# Exploring a minibinder's interface with a LytTR family protein

The target is a LytTR family DNA-binding domain-containing protein from Lactobacillus, possibly a single domain of it.

Target sequence: MKPSDVILVRVEGGGTVIYTGKGKYFSRKRLYEVYQQLGQDFMQISKQAVVNLTCLESVEASFNGTMFLRLEHGLSDYISRKYLPEFKRYLGL

Starting minibinder: MKKKLSDLTPKQKRAYLVAIDIAQDAAKLGYKAVVGYEGNDESTLILLIIEIDAKEGEAFLEEIVRRLSKLGRVEVEDEGDRVVLRLRAREEQ

This is the structural model for those sequences.
């Protein structure tokens, strides 16, 4: 599986789930181990999720300051407040 | 043809970030706001959609247009229950 096929990686049910356009795959590796293999266009967005920023379609702002990311193939997740500065640096810097 | 976030120029990425900041301002005022991009290989528009009544929100919308116009050309479409702003960011010389 190529890193460019990966859209979202998320900790679920005690394991790591890798989401692609063709389906989801389970990994016995921990989130940080999968993340280390992915590359520059991937960013951690919460303690439990890493996203492929090249797959980002839109961002919805929420009243409470969190942001909801919509990704390719109907995938989505939230950026936690801790990780929001890094996301903004990617866009601006 | 689908553009990726990594395909945006530095100026387009900055415009996207400014649109995100505006979407957060709108959300704090109670208006749902979404940021995206659209277009083809030759032309990319930063898209900002705000669920706002154009008359009720006139002052806010005027301020938004002033902020975005510093970055490029802005087109405003009033769809009744929402306003769509399309920004063509000025390219670097």

Every structure and binding outcome here is a computational estimate, and none has been measured.

## Mutant 1: K13E

Q: The binder's K13, in its first helix, rests against target L91. What happens when glutamate reverses its charge?

A: The mutant ranks far lower than the starting design, which remains the running best. No reliable bound pose emerges, so the cause is uncertain, but glutamate may cover leucine less well than lysine's longer hydrocarbon stem.

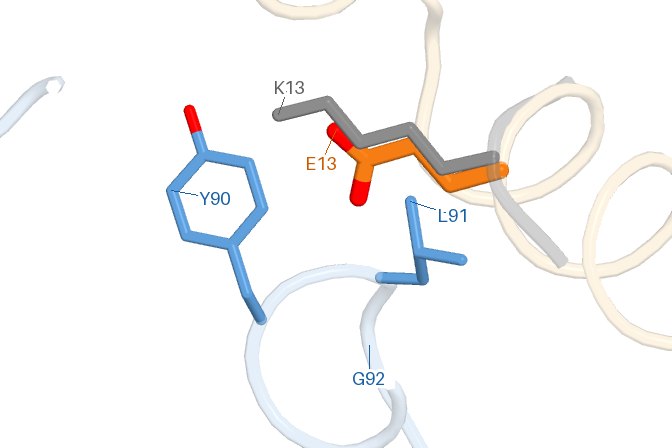
K13E beside target Y90, L91 and G92, with the old side chain in gray, the new one in orange and target residues in blue. Only one of the repeated predictions is pictured each time, with dashes for its possible hydrogen bonds; only those that persist from model to model count as bonds in the text.

## Mutant 2: K2A and D21R

Q: The binder's loop residue K2 forms a salt bridge with target E57, and its helix residue D21 forms another with target K88. How do alanine at 2 and arginine at 21 fare?

A: Predicted binding is weaker, and neither replacement is kept. A2 only grazes target E57, while R21 finds no lasting partner. The lost charge pairs probably matter, though their shares cannot be separated.

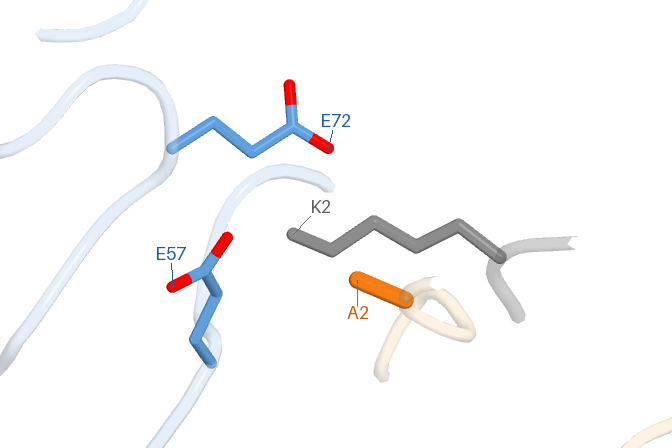
K2A with target E57 and E72.

## Mutant 3: L17Q and A23K

Q: In the binder's first helix, L17 lies against target K88 and L91, while A23 just reaches target A61. What if they become glutamine and lysine?

A: The pair is predicted to be strongly deleterious and is dropped. The complex cannot be modelled with confidence. Glutamine may spoil a hydrophobic contact, or lysine may crowd the interface.

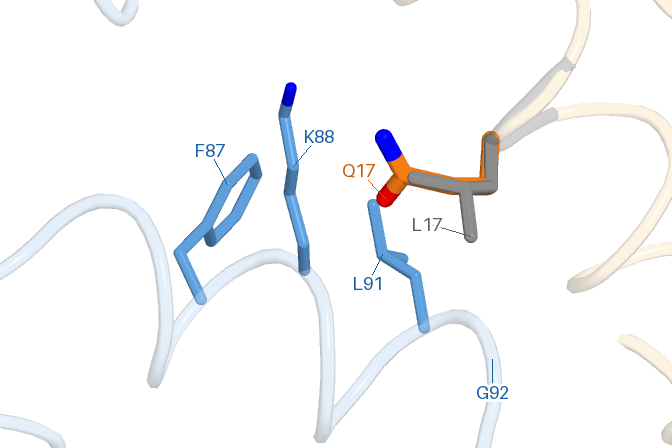
L17Q laid onto the earlier design's pose, near target F87, K88, L91 and G92.

## Mutant 4: Q24E and L45Q

Q: The binder's helix residue Q24 touches target M67 and hydrogen-bonds to target K88, whereas its second-strand L45 has no stable target contact. What do glutamate at 24 and glutamine at 45 do?

A: Together they are predicted to be neutral, so the running best stands. E24 still touches target M67 and forms a salt bridge with K88, perhaps an even trade for the hydrogen bond. Q45 stays out of the interface.

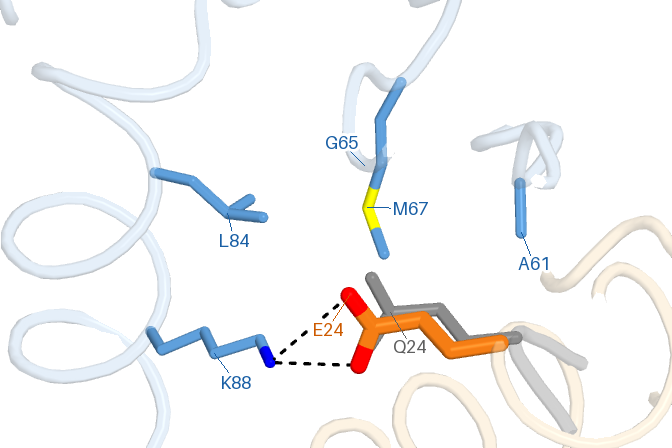
Q24E among target A61, M67 and K88.

## Mutant 5: Y16L and A27L

Q: On the binder's helix, Y16 covers target V59 and L91, and A27 meets target A61 and S62. How does leucine do at both positions?

A: This mutant ranks lower and is set aside. L27 additionally reaches target F63, but L16 loses target V59 and binder I20 loses target F87. Thinner coverage of the hydrophobic patch may outweigh the new contact.

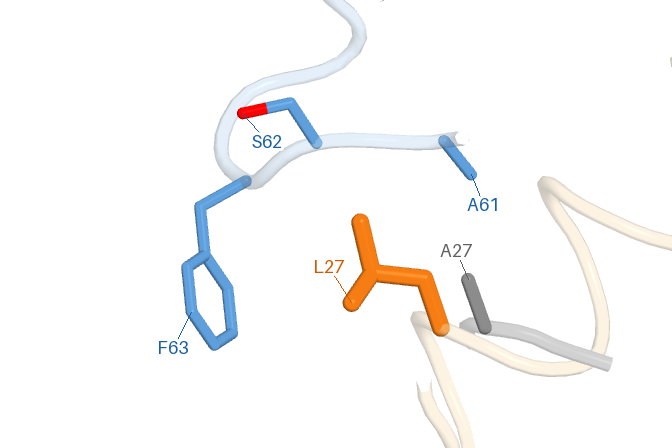
A27L next to target A61, S62 and F63.

## Mutant 6: G36A and Y37F

Q: In the binder's first strand, G36 skims target E57 and S58, and Y37 hydrogen-bonds to the backbone of target L56. What follows from adding a methyl at 36 and removing the hydroxyl at 37?

A: Predicted affinity is higher, making this the running best. A36 settles against target S58, while F37 loses the hydrogen bond and only brushes target L56. Alanine may improve packing and steady the strand, but this pair alone cannot assign the credit.

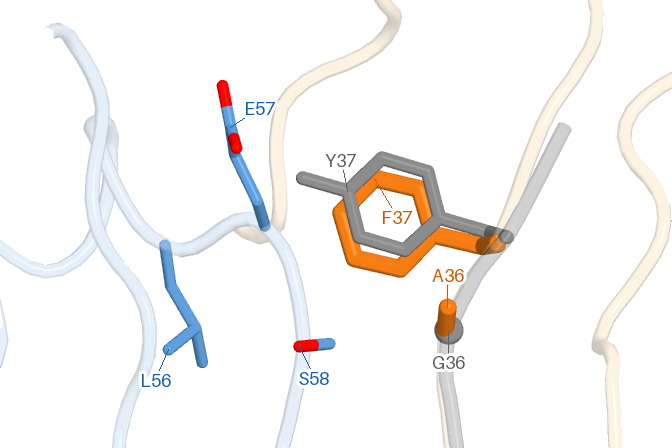
G36A and Y37F alongside target L56, E57 and S58.

## Mutant 7: A33Y and F37W

Q: Binder A33 shares a backbone hydrogen bond with target A61, and F37, on the same strand, lightly touches target L56. What is the effect of tyrosine at 33 and tryptophan at 37?

A: Predicted binding is much weaker, and both are discarded. With no dependable pose to inspect, one guess is that the added bulk keeps the binder and target strands from pairing.

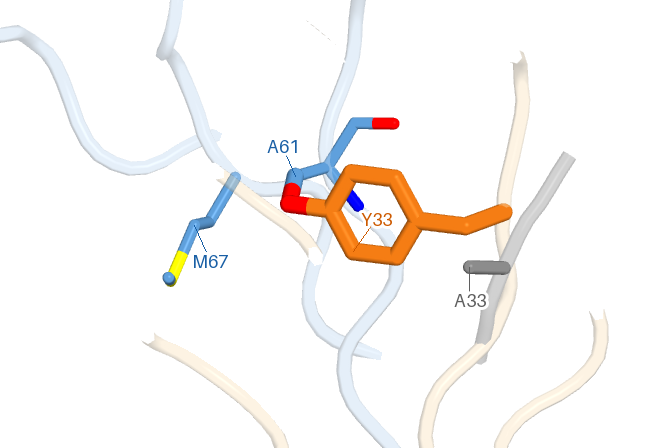
A33Y with target A61 and M67.

## Mutant 8: Q24A and A36G

Q: Binder Q24 contacts target M67 and K88, and binder A36 sits against target S58. What if they shrink to alanine and glycine?

A: The result ranks lower than the running best, which keeps Q24 and A36. A24 loses the hydrogen bond to target K88 and scarcely reaches M67, while G36 makes only glancing contacts. Either loss could account for the drop.

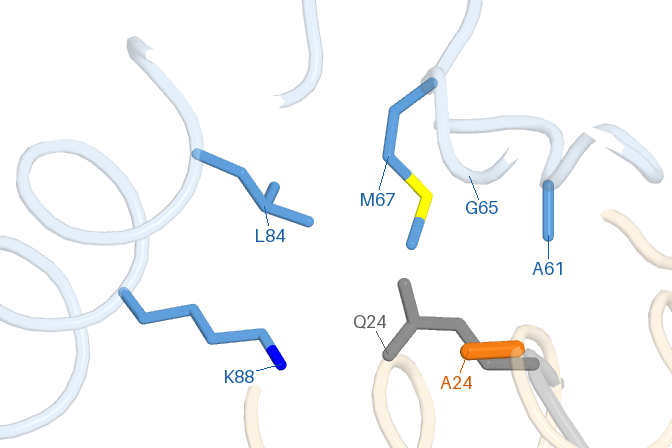
Q24A near target A61, M67 and K88.

## Mutant 9: L17V and V35E

Q: The binder's helix residue L17 leans on target K88 and L91, and its strand residue V35 pairs backbones with target V59. How do valine at 17 and glutamate at 35 compare?

A: Predicted affinity is far lower, so neither carries forward. No trustworthy pose is found. Valine is shorter and less suited to helices, and glutamate may put a charge near a hydrophobic surface, so either could be responsible.

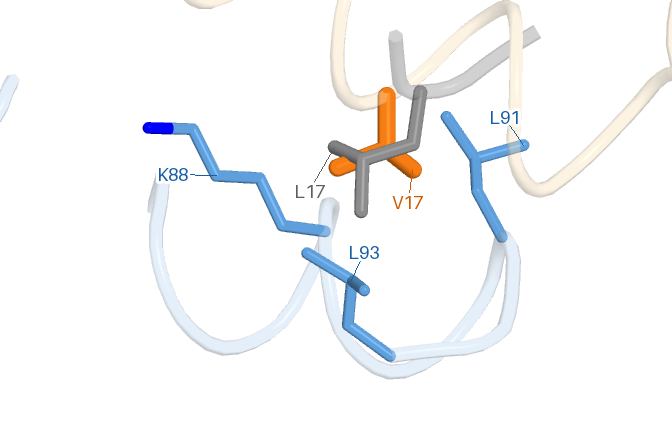
L17V beside target K88, L91 and L93.

## Mutant 10: V34F and F37W

Q: Along the binder's first strand, V34 rests on target E60 and F37 brushes target L56. What comes of enlarging them to phenylalanine and tryptophan?

A: The mutant ranks far lower and is not kept. F34 still meets target E60 and W37 makes fuller contact with target L56, yet binder I20 loses target F87. The larger rings may shift the binder. Both mutants containing W37 fare badly, but neither isolates it.

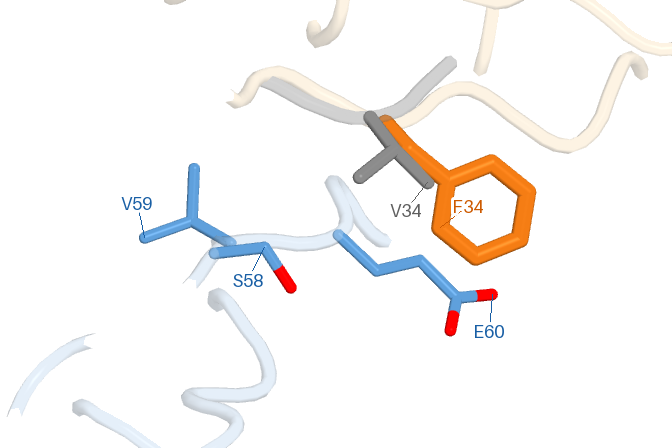
V34F with target S58, V59 and E60.

## Mutant 11: K4D

Q: K4, in the binder's opening loop, lies against target T54. What does a switch to aspartate do?

A: The replacement is predicted to be beneficial and joins the running best. D4 touches the same threonine, so the contacts do not explain the gain.

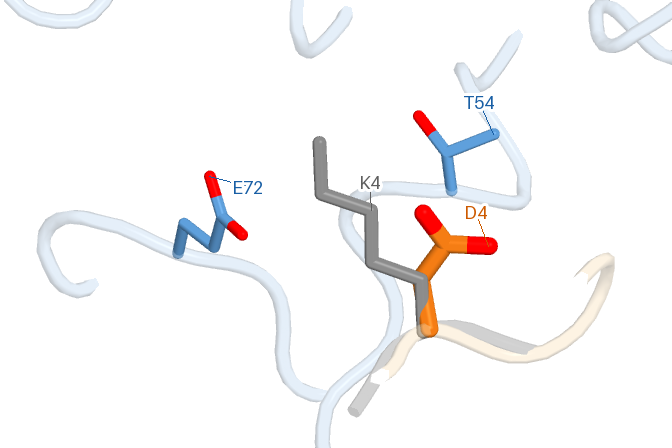
K4D near target T54 and E72.

## Mutant 12: A89P

Q: A89, in the binder's fourth strand, makes no lasting contact with the target. Does proline there change anything?

A: Predicted affinity is about the same, and A89 stays. P89 is also out of contact, which may be why it is tolerated. Binder K13 picks up target Y90 without evident benefit.

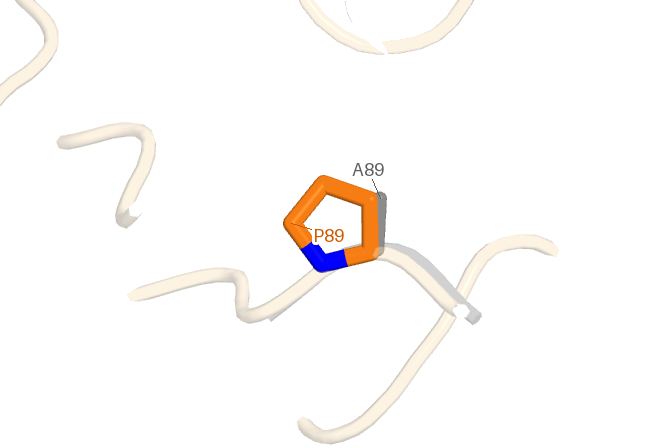
A89P, with no target residue close enough to draw.

## Mutant 13: R14K

Q: The binder's helix residue R14 only grazes target L91. How does lysine compare?

A: It ranks about level, leaving the running best unchanged. K14 keeps both the positive charge and the faint contact, which probably explains the similar result.

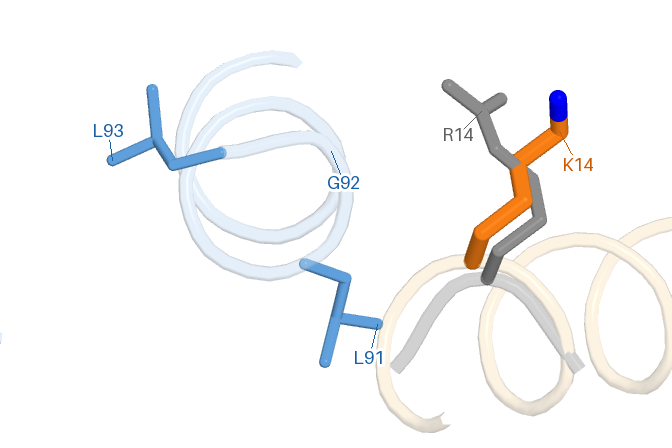
R14K beside target L91, G92 and L93.

## Mutant 14: V35A

Q: Binder V35 hydrogen-bonds through its backbone to target V59. What happens when it is trimmed to alanine?

A: The replacement is predicted to be neutral and is not adopted. The backbone bond survives, suggesting that it does not need valine's branches. Elsewhere, binder K13 gains contact with target Y90, and binder K32 a salt bridge with target E60.

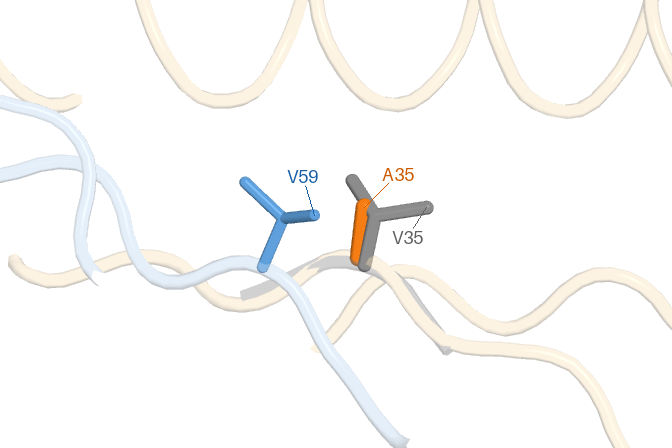
V35A with target V59.

## Mutant 15: K2Q and T44N

Q: In the running best, binder K2 forms a salt bridge with target E72, while second-strand T44 has no regular target partner. What if they become glutamine and asparagine?

A: Predicted binding is far weaker, and the pair is dropped. Neither new residue holds a target contact, and binder L17 loses target L91. As in mutant 2, losing lysine's charge is a plausible cause, though N44 could disturb the binder's fold.

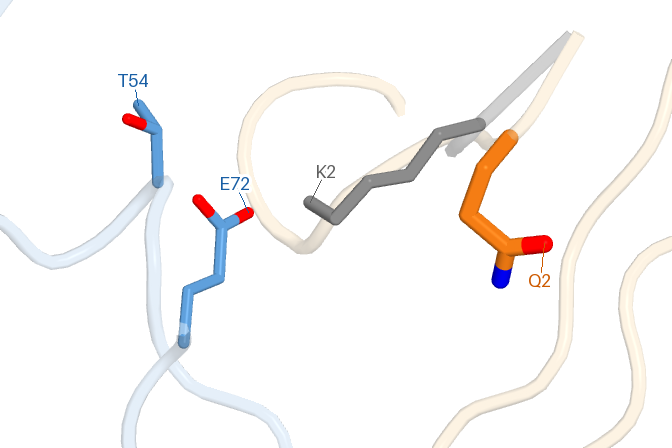
K2Q near target T54 and E72.

## Mutant 16: I20L and K32R

Q: The binder's helix residue I20 nestles against target M67 and F87, and its loop residue K32 lies on target E60. How do leucine at 20 and arginine at 32 fare?

A: The mutant ranks higher and becomes the running best. L20 contacts target V59 and M67, and binder Y16 regains target V59. R32 forms a salt bridge with target E60, although it sits near the like-charged target R70, and binder Q24 loses its hydrogen bond to target K88. Better packing around V59, the charge pair or both may supply the gain.

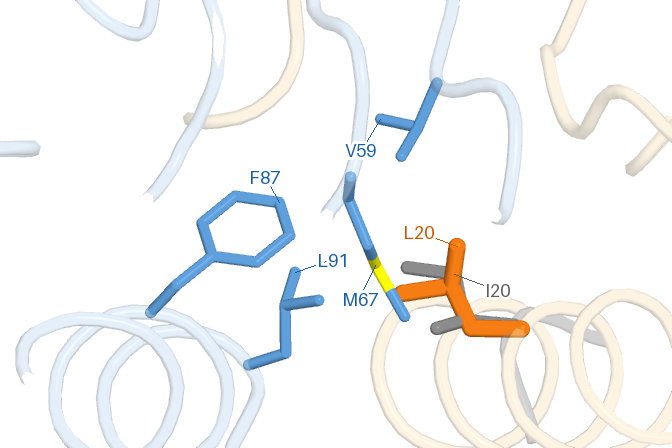
I20L among target V59, M67, F87 and L91.

## Mutant 17: D4K

Q: Binder D4 touches target T54. What does restoring lysine do in this new background?

A: The reversal is predicted to be deleterious, so D4 stays. K4 still touches target T54. This agrees with mutant 11, and again the contacts offer no reason.

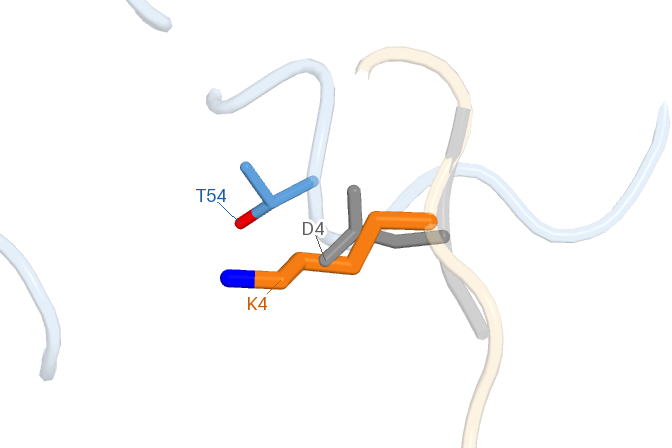
D4K next to target T54.

## Mutant 18: D4K and Q24E

Q: Binder D4 rests on target T54, and binder Q24 now only skims target A61, G65 and K88. What happens with lysine at 4 and glutamate at 24 together?

A: Predicted affinity is lower, and neither is kept. K4 adds a salt bridge with target E72, while E24 meets target M67 and pairs with K88. Since D4K alone also ranks lower, it is the likelier cause, and the new salt bridges do not make up the loss.

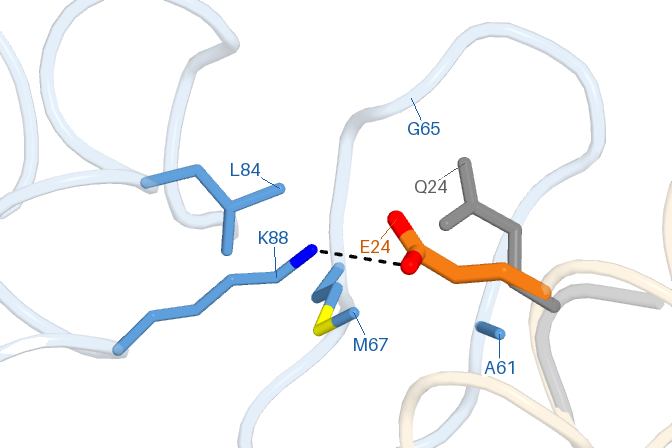
Q24E with target A61, G65, M67 and K88.

## Mutant 19: R32K

Q: Binder R32 pairs with target E60 while lying close to target R70. How does a return to lysine compare?

A: Predicted binding is essentially unchanged, and R32 is retained. K32 touches target E60 without the salt bridge. This suggests that I20L supplies most of the gain in mutant 16.

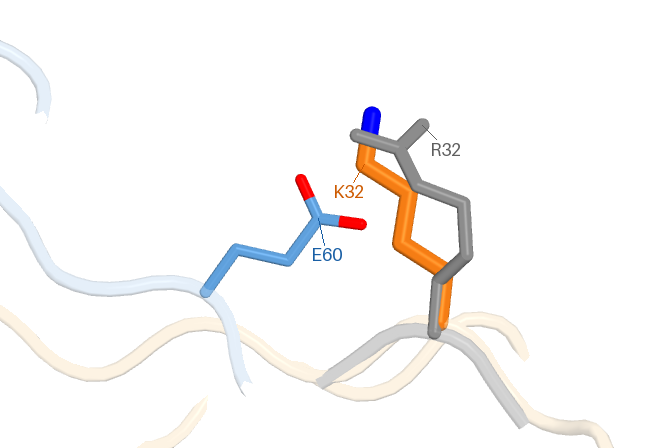
R32K beside target E60.

## What this target wants from a binder

The overall best is mutant 16, which carries K4D, I20L, K32R, G36A and Y37F. It ranks far higher than the starting design, and its interface is predicted with confidence.

Final sequence: MKKDLSDLTPKQKRAYLVALDIAQDAAKLGYRAVVAFEGNDESTLILLIIEIDAKEGEAFLEEIVRRLSKLGRVEVEDEGDRVVLRLRAREEQ

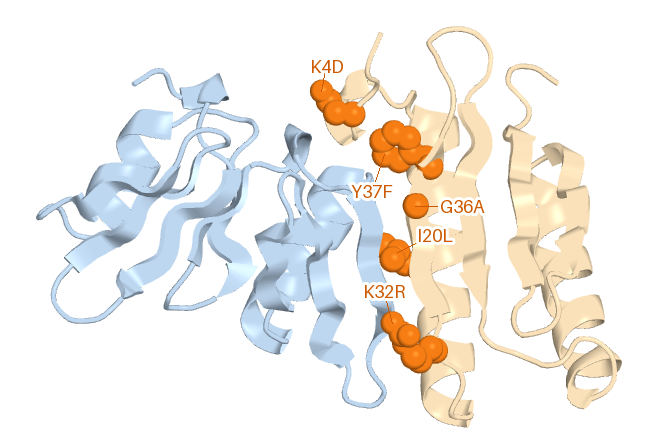
The final complex, with the target in pale blue, the binder in pale orange and side chains that differ from the start as orange spheres.

The predictions favor a binder that covers the target's hydrophobic patch. Binder L5, Y16, L17 and the stem of K13 gather around target L91, while Y16 and L20 cover target V59 and L20 also meets target M67. Leucine appears to suit position 20 better than isoleucine.

They also favor strand pairing, with the backbones of binder A33 and V35 bonded to target A61 and V59. Modest side chains suit binder positions 33 to 36, including valine or alanine at 35, and alanine at 36 does well together with phenylalanine at 37.

Among the binder's charged residues, the favored design keeps K2 facing target E72 and D21 facing target K88. Aspartate outranks lysine at 4, while lysine and arginine serve about equally at 32.

The predictions argue against glutamate at binder position 13. On the less certain evidence of paired replacements, they also discourage larger aromatics at 33, 34 and 37, glutamate at 35, leucine at 16, valine or glutamine at 17, and giving up K2 or D21. An extra modelled salt bridge is not enough on its own to raise predicted affinity.